# Antibody Fv variants against a Micromonospora GntR family regulatory protein

The binder covered a surface of the target, a GntR family regulatory protein from Micromonospora, made up of a partly hydrophobic helix face, the turn and strand that follow it, and a loop near the C terminus.

Target sequence: MPRVSDRQRIAQDIRDKISSGEYAPGDKLPSLREMIAQYGVSAEPVRSALLILQAEGLIEGHQGKGTYVTPRPEHR

Starting Fv: VH: QVQLVQSGAEVKKPGASVKVSCKASGYTFTDSIINWVRQATGQGLEWMGWMLPAIGYIGYAQKFQGRVTMTRNTSISTAYMELSSLRSEDTAVYYCARKSIYISPDGNNGMEVWGQGTTVTVSS VL: QSVLTQPPSVSAAPGQKVTISCSGSSSNIGSRYVYWYQQLPGTAPKLLIYSNNKRPSGIPDRFSGSKSGTSATLGITGLQTGDEADYYCGTHPEDPSYLYVFGGGTKLTVL

Here is the predicted structure of the unmutated complex.
Amino acid sequence: MPRVSDRQRIAQDIRDKISSGEYAPGDKLPSLREMIAQYGVSAEPVRSALLILQAEGLIEGHQGKGTYVTPRPEHR
Amino acid sequence: QVQLVQSGAEVKKPGASVKVSCKASGYTFTDSIINWVRQATGQGLEWMGWMLPAIGYIGYAQKFQGRVTMTRNTSISTAYMELSSLRSEDTAVYYCARKSIYISPDGNNGMEVWGQGTTVTVSS
Amino acid sequence: QSVLTQPPSVSAAPGQKVTISCSGSSSNIGSRYVYWYQQLPGTAPKLLIYSNNKRPSGIPDRFSGSKSGTSATLGITGLQTGDEADYYCGTHPEDPSYLYVFGGGTKLTVL
Repeated sequence: MPRVSDRQRIAQDIRDKISSGEYAPGDKLPSLREMIAQYGVSAEPVRSALLILQAEGLIEGHQGKGTYVTPRPEHR
Repeated sequence: QVQLVQSGAEVKKPGASVKVSCKASGYTFTDSIINWVRQATGQGLEWMGWMLPAIGYIGYAQKFQGRVTMTRNTSISTAYMELSSLRSEDTAVYYCARKSIYISPDGNNGMEVWGQGTTVTVSS
Repeated sequence: QSVLTQPPSVSAAPGQKVTISCSGSSSNIGSRYVYWYQQLPGTAPKLLIYSNNKRPSGIPDRFSGSKSGTSATLGITGLQTGDEADYYCGTHPEDPSYLYVFGGGTKLTVL
């Protein structure tokens, strides 16, 4: 089976949680420290996964405040 | 001054490749997402892909998958886009554009800084 | 499908108001931030509106953005001849095959 890097596994896990609604639009994600503990990895794979998800537009970093799932307006 | 400066115009024959450079100054290169966008004469903007300089991660537009390669050299704050197997339809102005990886206090996360454009002409 | 539809052209006289629409779907405009870009003739695009309705520093308040449902709108009041340009909407669709998409563009003519 192909090996998946830690950053790819973490990015995919977070995508899945956003897709399922476990992380809802506008939610604050766990802190970097909390994610390091959750995934059992060093900081760098977590930072890289978050950067990928930000580039994809799924999450947004608010400097000094944390990382959030991109908000969505309610449909009419 | 925050800017992106692109390499000069190129004339290519069908089947050749072109590599456009985009040099950043006035900000931290690794705090950005570099997008590549092209525009044929009289046509709209066409997104080609993006690259995350901090880690070298790339997302290509599906239309260009297999023909485009995006790279960077962080030591000289420069991003590159290479398009291969050129056809006359690839004649366009090619832009690089910077988007911050952070939402600033004012919330800006758009493509806020654009290069001047690089004209690529593909003719036989 | 993550296709953003704009009218090909709009026009109005100096001093008047114009709106430019951008129609999409629940998987793009309905769920994601919308951006607007102005492209003056012969120049690179410039970010005009970000995050649906916010203006970068230096963009006058006669430019405004809004969205409702699966449609976004750029509003321009007090039209000036210098506003004659192409205008593009853009967004990050949910479809992983399209990490960013632009609308087809709208040519604004000020008569």

All structures were predicted, and every binding outcome was computed from their interfaces rather than measured. Heavy and light chain residues carry the prefixes H: and L:, and unprefixed residues belong to the target. Numbering is sequential along each chain and follows no antibody scheme.

In the starting design, which served as the first lead, H:Ile33, H:Trp50, H:Leu52, H:Ile55, H:Tyr57 and H:Ile101 lay against the helix at Ser48, Leu51, Ile52 and Ala55. H:Ile103 met the strand, while L:Tyr33 hydrogen-bonded to Glu60 and rested on Thr70 and Pro71.

## 1. H:Y102E

H:Tyr102 in CDR-H3, which only grazed Gly61, was replaced by glutamate. On this prediction, H:Y102E would make binding weaker, and it was dropped. The variant could not be placed reliably on the target. A negative charge may have been unwelcome near Glu60, or the aromatic ring may have supported the loop.

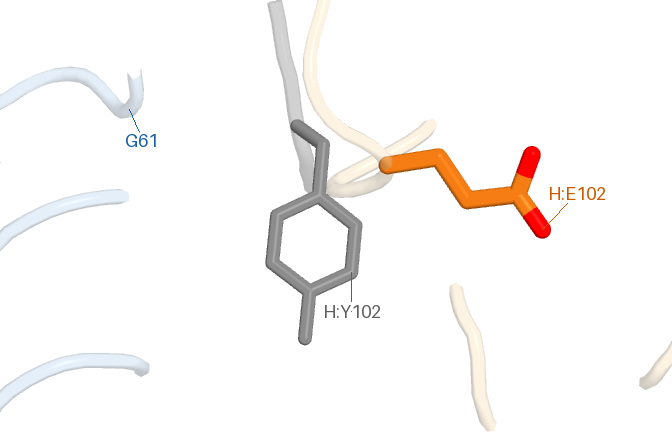
H:Y102E beside Gly61, with the old side chain in gray, the new one in orange and the target in blue. Each close-up shows one of several predicted models, with close polar atoms joined by dashes; some don't hold up in repeat predictions, and the text doesn't count them.

## 2. L:R32S

Serine replaced L:Arg32 in CDR-L1, which brushed Glu56, Gly57 and Leu58. Judged against the current lead, the variant's predicted hold was neither firmer nor looser, and the lead stood. Serine made no stable contact, suggesting that the arginine's light contacts had contributed little.

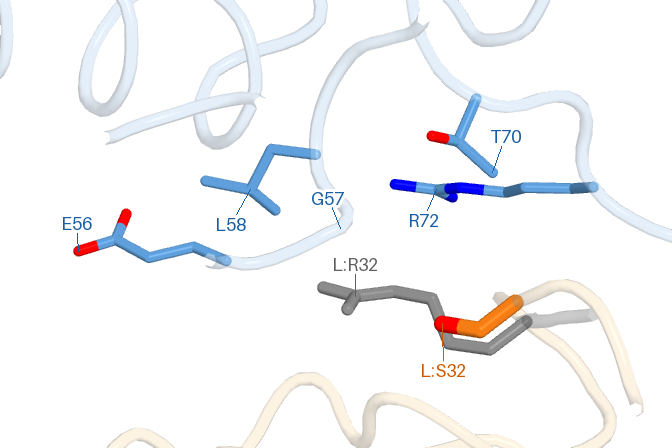
L:R32S with target Glu56, Gly57, Leu58, Thr70 and Arg72.

## 3. L:G30E

L:Gly30 in CDR-L1, marginally in contact with Pro73, became glutamate. Computed affinity stayed level with the current lead, so glycine was retained. The glutamate found no lasting partner and probably remained in solvent at the rim of the interface.

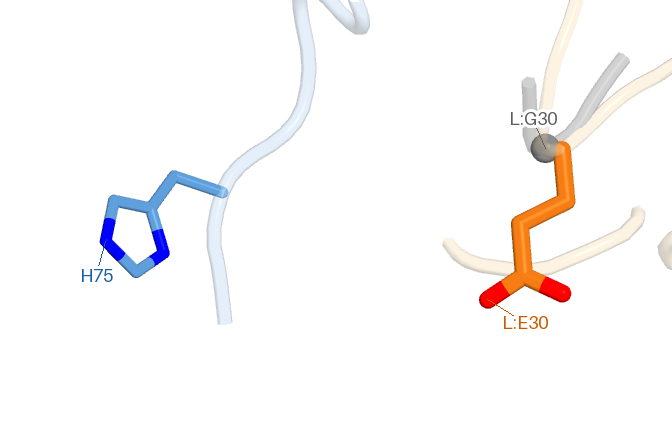
L:G30E with target His75.

## 4. H:G56D

Aspartate replaced H:Gly56, a CDR-H2 residue with no stable target contact. Built from the current lead, the variant was predicted to be neither stronger nor weaker and was not kept. Aspartate also stayed clear of the target, which may explain why a charge was tolerated between two helix-binding residues.

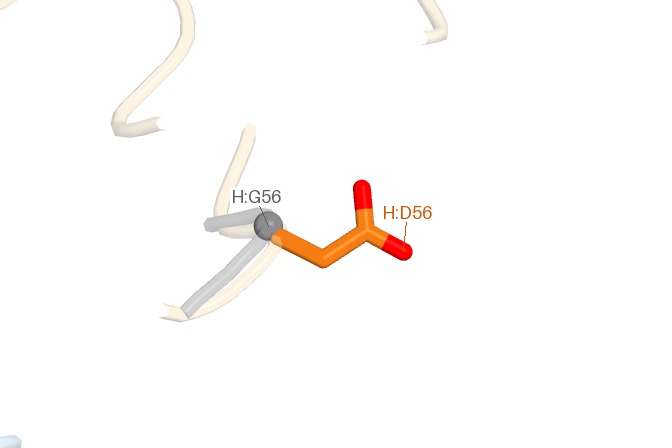
H:G56D, with no target residue near enough to be drawn.

## 5. H:I103W

H:Ile103 in CDR-H3, which lay against Glu60 and shared a backbone hydrogen bond with Gly61, became tryptophan. Taken alone, the variant was expected to bind about as tightly as the current lead, which remained in place. Tryptophan spread over Glu60, Gly61 and His62 without the backbone bond, so broader packing may have offset that loss.

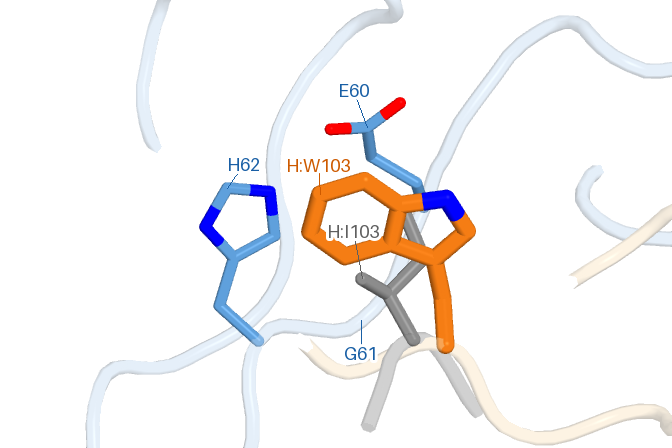
H:I103W with target Glu60, Gly61 and His62.

## 6. L:G30Q

Glutamine replaced L:Gly30, which skimmed Pro73. On this prediction, L:G30Q would leave binding no different, and it was set aside. Glutamine just reached Pro73 and Glu74, and L:Arg32 gained a hydrogen bond to the Glu56 backbone. Such peripheral contacts probably offered little over contact with water.

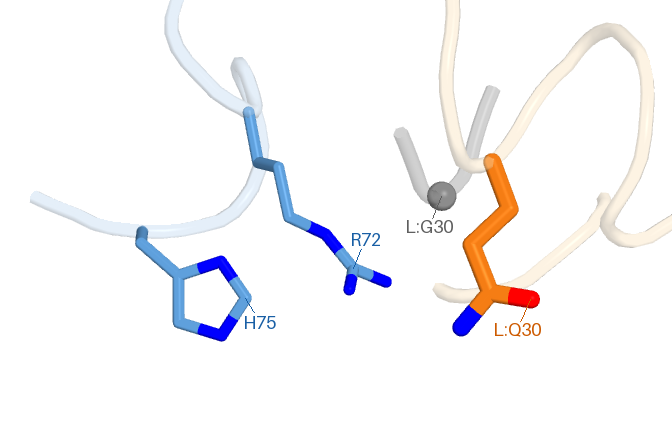
L:G30Q with target Arg72 and His75.

## 7. H:I55W/H:I101L

This variant changed H:Ile55 in CDR-H2, which sat against Ser48 and Ile52, and H:Ile101 in CDR-H3, which sat against Leu51. Judged against the current lead, its modelled hold was looser, and both isoleucines were retained. No dependable binding geometry emerged. Tryptophan may have crowded the helix or leucine may have fitted less well, but this variant could not separate the two effects.

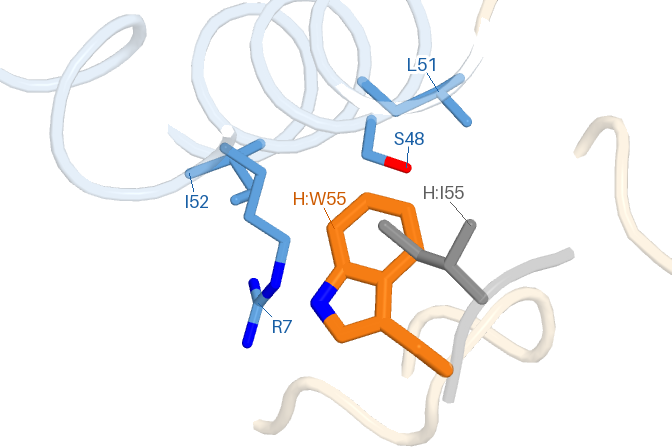
H:I55W with target Arg7, Ser48, Leu51 and Ile52.

## 8. H:I103L/L:H92N

Leucine replaced H:Ile103, the contact for Glu60 and Gly61, and asparagine replaced L:His92 in CDR-L3, which lightly touched Ala55, Glu56 and Gly57. Predicted affinity stayed level with the current lead, and neither substitution was kept. Leucine leaned on His62 and lacked the Gly61 bond, while L:Asn92 and L:Arg32 both hydrogen-bonded to the Glu56 backbone. Gains and losses may have cancelled, or each may have been small.

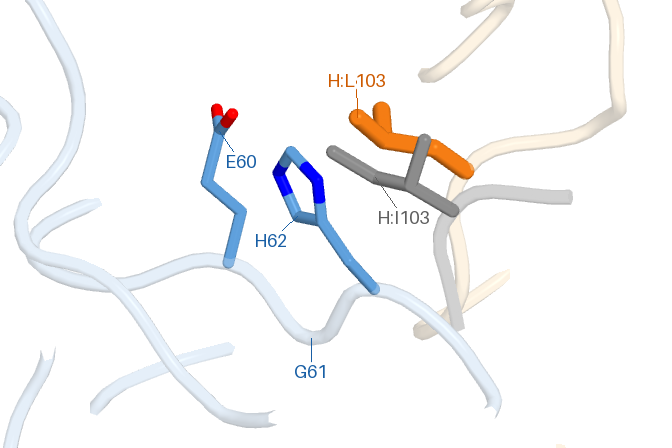
H:I103L with target Glu60, Gly61 and His62.

## 9. L:E94K

This substitution reversed the charge of L:Glu94 in CDR-L3, which made glancing contact with Arg72. The variant was computed to be neither a stronger nor a weaker binder than the current lead, which stood. Its placement on the target was uncertain, so contacts could not explain the result, although an important salt bridge to Arg72 seemed unlikely.

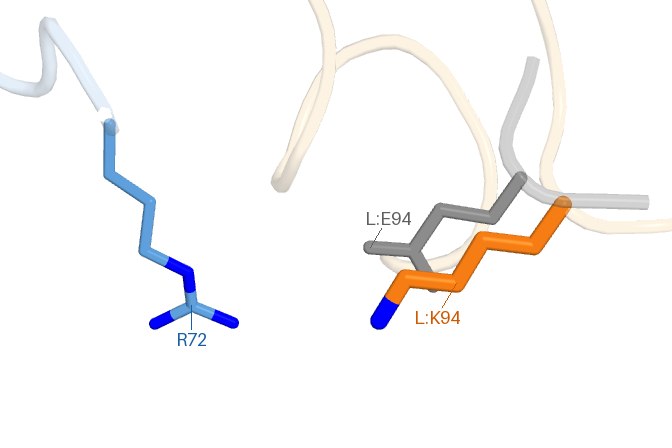
L:E94K with target Arg72.

## 10. H:L52I/L:E94N

H:Leu52 in CDR-H2, which rested on Leu51 and Ile52, became isoleucine, and L:Glu94, at the edge of Arg72, became asparagine. This variant was expected to bind more tightly than the current lead and took its place.

H:Ile52 kept both helix contacts and added Ala55, whereas L:Asn94 had no stable partner. H:Ile55 also reached Leu51, and L:His92 settled against Glu56. Isoleucine branches closer to the backbone than leucine and may have matched the helix better, but neither substitution was tested alone.

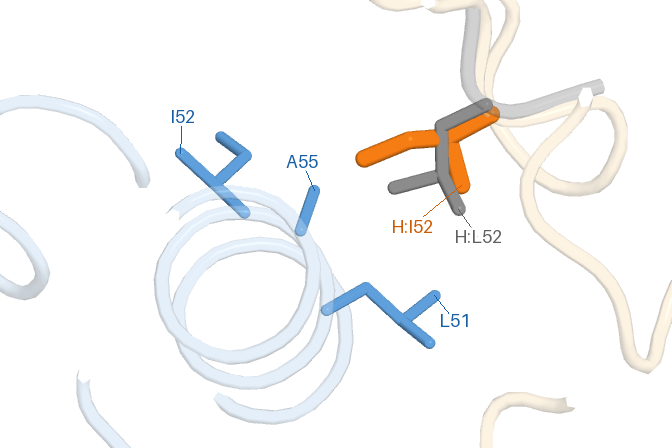
H:L52I with target Leu51, Ile52 and Ala55.

## 11. H:E112D

H:Glu112 in CDR-H3, which had no stable target contact, was shortened by one methylene group to aspartate. On this prediction, H:E112D would make binding much stronger, and the variant became the current lead.

Aspartate did not engage the target either, but hydrogen bonds appeared elsewhere: H:Trp50 to the Ala55 backbone, L:Tyr33 to the Arg72 backbone, and main chain to main chain between H:Ile103 and Gln63. The effect was presumably indirect, perhaps through a change at the base of CDR-H3 that reseated both chains.

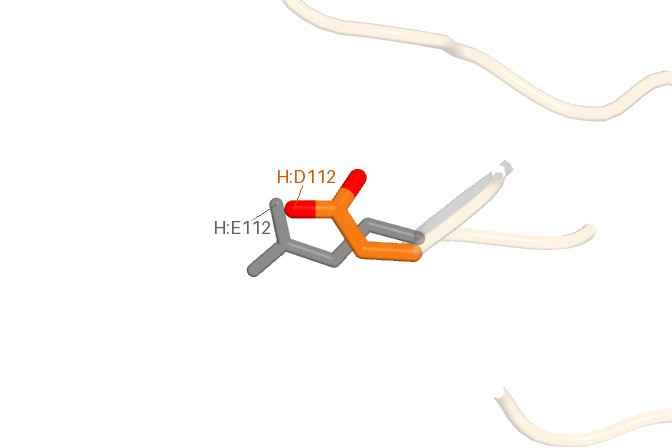
H:E112D, with no target residue close enough to appear.

## 12. H:I55N

Asparagine replaced H:Ile55, which now covered Ser48, Leu51 and Ile52. Judged against the current lead, the variant's predicted hold was far looser, and it was discarded. Asparagine only grazed Ser48 and Leu51, and L:Tyr33 lost its bond to Arg72, although H:Ile33 gained contact with Gln54. A polar amide is costly to strip of water and was probably a poor cover for this hydrophobic patch.

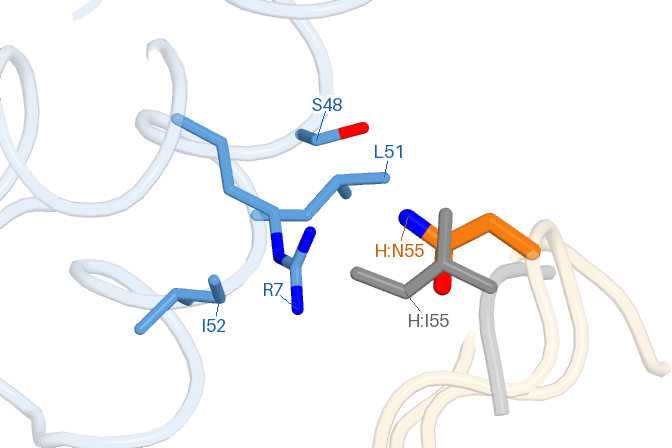
H:I55N with target Arg7, Ser48, Leu51 and Ile52.

## 13. H:I103F

Phenylalanine replaced H:Ile103, which at this stage touched His62 and formed backbone hydrogen bonds with Gly61 and Gln63. Modelled affinity stayed level with the current lead, and isoleucine was retained. The ring lay on Gly61 and His62, but both backbone bonds disappeared, as did the bond from H:Trp50 to Ala55. Aromatic packing may again have compensated.

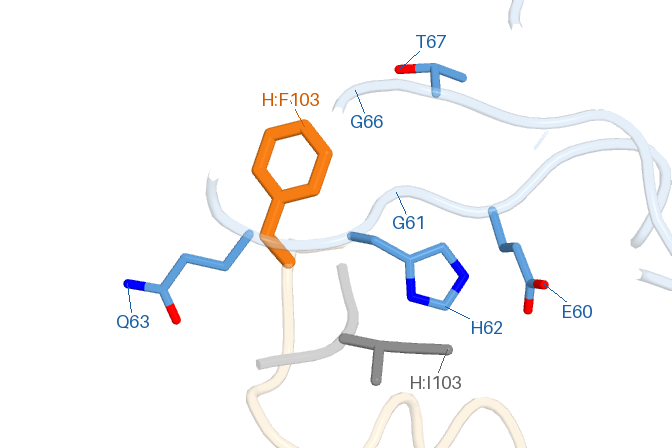
H:I103F with target Glu60, Gly61, His62, Gln63, Gly66 and Thr67.

## 14. H:I33S

H:Ile33 in CDR-H1, which pressed against Ala55, became serine. Built from the current lead, the variant was predicted to be by far the weaker binder and was dropped. The complex could not be modelled with confidence. Because alanine projects so little from a helix, its partner must supply the nonpolar bulk, and serine was probably too short and polar to do so.

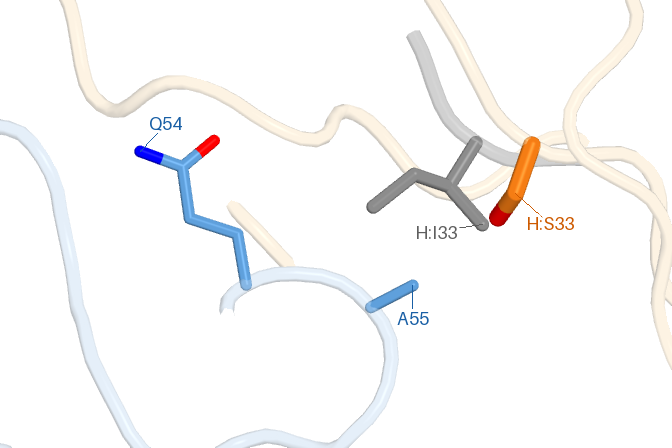
H:I33S with target Gln54 and Ala55.

## 15. L:S31H/L:N53D

Histidine replaced L:Ser31 in CDR-L1, and aspartate replaced L:Asn53 in CDR-L2. The original residues brushed Pro71 and Glu74, respectively. The variant was expected to bind about as tightly as the current lead and was not carried forward. Histidine just reached Arg72 and aspartate made no lasting contact, consistent with both positions being peripheral.

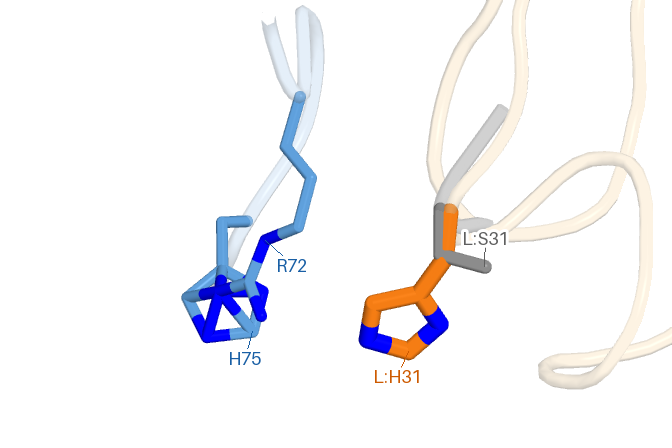
L:S31H with target Arg72 and His75.

## 16. H:I58S

Serine replaced H:Ile58, a CDR-H2 residue without stable target contact. On this prediction, H:I58S would make binding stronger, and the variant became the current lead. Serine likewise stayed off the target, while H:Ile33 gained contact with Gln54. A small polar residue may have let CDR-H2 and its neighbours settle differently, but the contacts did not establish a cause.

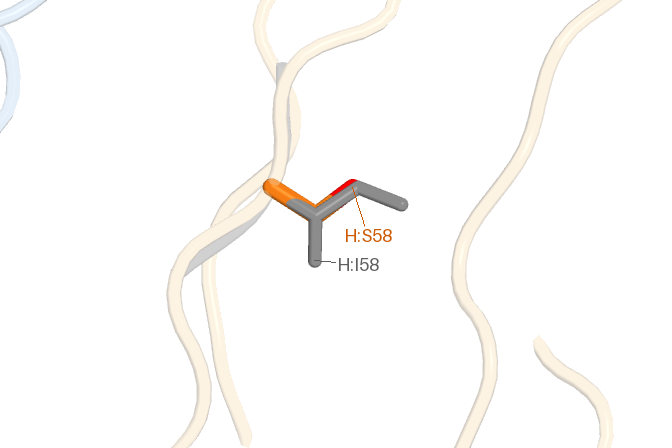
H:I58S, with no target residue within drawing range.

## 17. L:S31D/L:R32Y

L:Ser31, which skimmed Pro71, became aspartate, and L:Arg32, which now rested on Leu58, became tyrosine. Judged against the current lead, the variant's computed hold was looser, and neither substitution was kept.

Tyrosine preserved the Leu58 contact, aspartate grazed Pro71 and Arg76, and framework residue L:Lys67 met Pro73. However, H:Ile33 left Gln54, and the hydrogen bonds from H:Lys99 to the Gln54 backbone and from H:Asn109 to Glu60 were lost. A more negative CDR-L1 may have shifted the Fv near Glu56 and Glu60, though neither substitution could be singled out.

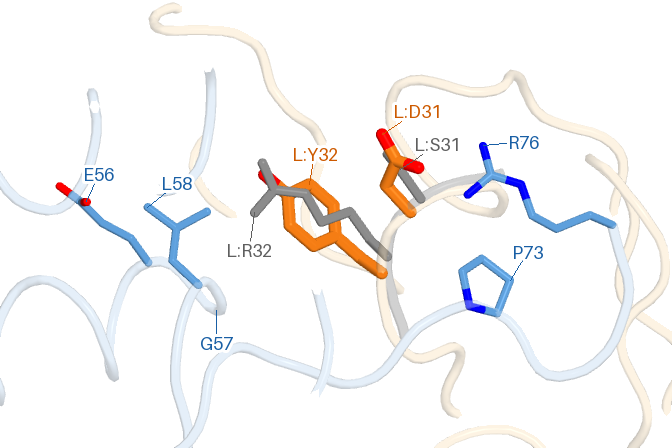
L:S31D/L:R32Y with target Glu56, Gly57, Leu58, Pro73 and Arg76.

## 18. H:I101L

Leucine replaced H:Ile101, which lay against Leu51 and hydrogen-bonded through its backbone to Gln54. Predicted affinity fell relative to the current lead, and isoleucine was retained. Leucine kept both interactions and H:Ser104 gained contact with Gln63, so the contacts did not explain the decline. Isoleucine's branching may have suited the loop better. This substitution could also have contributed to the outcome of variant 7, leaving the effect of H:I55W unresolved.

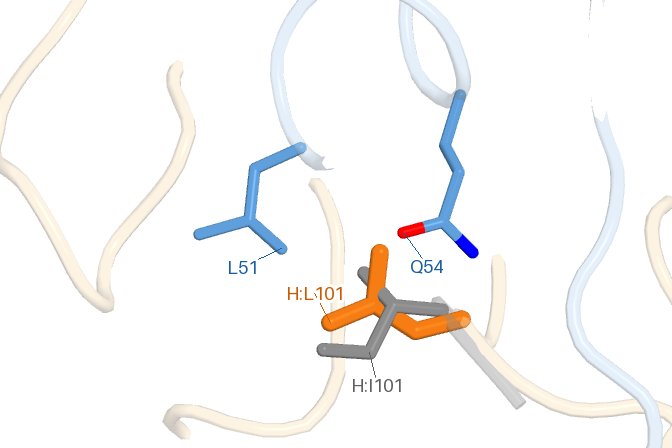
H:I101L with target Leu51 and Gln54.

## Final design and target preferences

The best design was variant 16, which carried H:L52I/H:I58S/H:E112D/L:E94N. It was predicted to bind far more strongly than the starting design, and its interface was modelled with confidence.

Final Fv: VH: QVQLVQSGAEVKKPGASVKVSCKASGYTFTDSIINWVRQATGQGLEWMGWMIPAIGYSGYAQKFQGRVTMTRNTSISTAYMELSSLRSEDTAVYYCARKSIYISPDGNNGMDVWGQGTTVTVSS VL: QSVLTQPPSVSAAPGQKVTISCSGSSSNIGSRYVYWYQQLPGTAPKLLIYSNNKRPSGIPDRFSGSKSGTSATLGITGLQTGDEADYYCGTHPNDPSYLYVFGGGTKLTVL

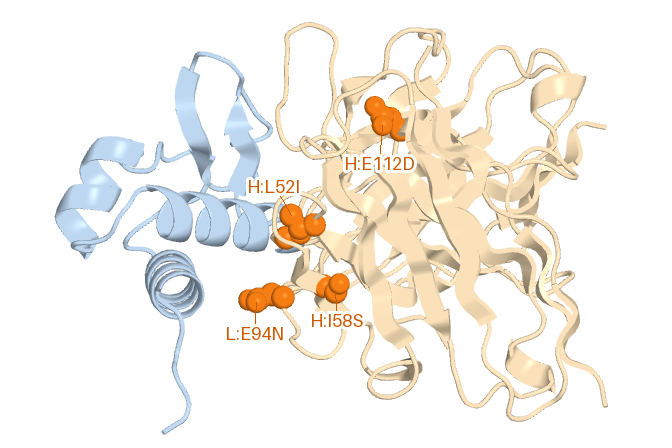
The final complex, with the target in pale blue, the binder in pale orange and side chains that differ from the start as orange spheres.

The predictions favored a hydrophobic cover over Leu51, Ile52 and Ala55 of the target helix. H:Ile33, H:Ile52, H:Ile55 and H:Ile101 supplied branched aliphatic side chains, and H:Trp50 and H:Tyr57 added aromatic rings. Around this core, H:Lys99 and H:Ile101 hydrogen-bonded to Gln54, and H:Asn109 and L:Tyr33 to Glu60, with the tyrosine also spanning Thr70 to Arg72. H:Ile103 paired with the target backbone at Gly61 and Gln63, although other large hydrophobic residues did about as well there. The roles of positions that were never varied rested on the modelled contacts alone.

Away from the interface, the predictions favored H:Asp112 and H:Ser58, probably for their influence on the binding loops, whereas most light chain substitutions at the rim made little difference. They argued against small polar residues in place of H:Ile33 or H:Ile55 above all, and also against leucine for H:Ile101, glutamate for H:Tyr102 and the L:S31D/L:R32Y pair.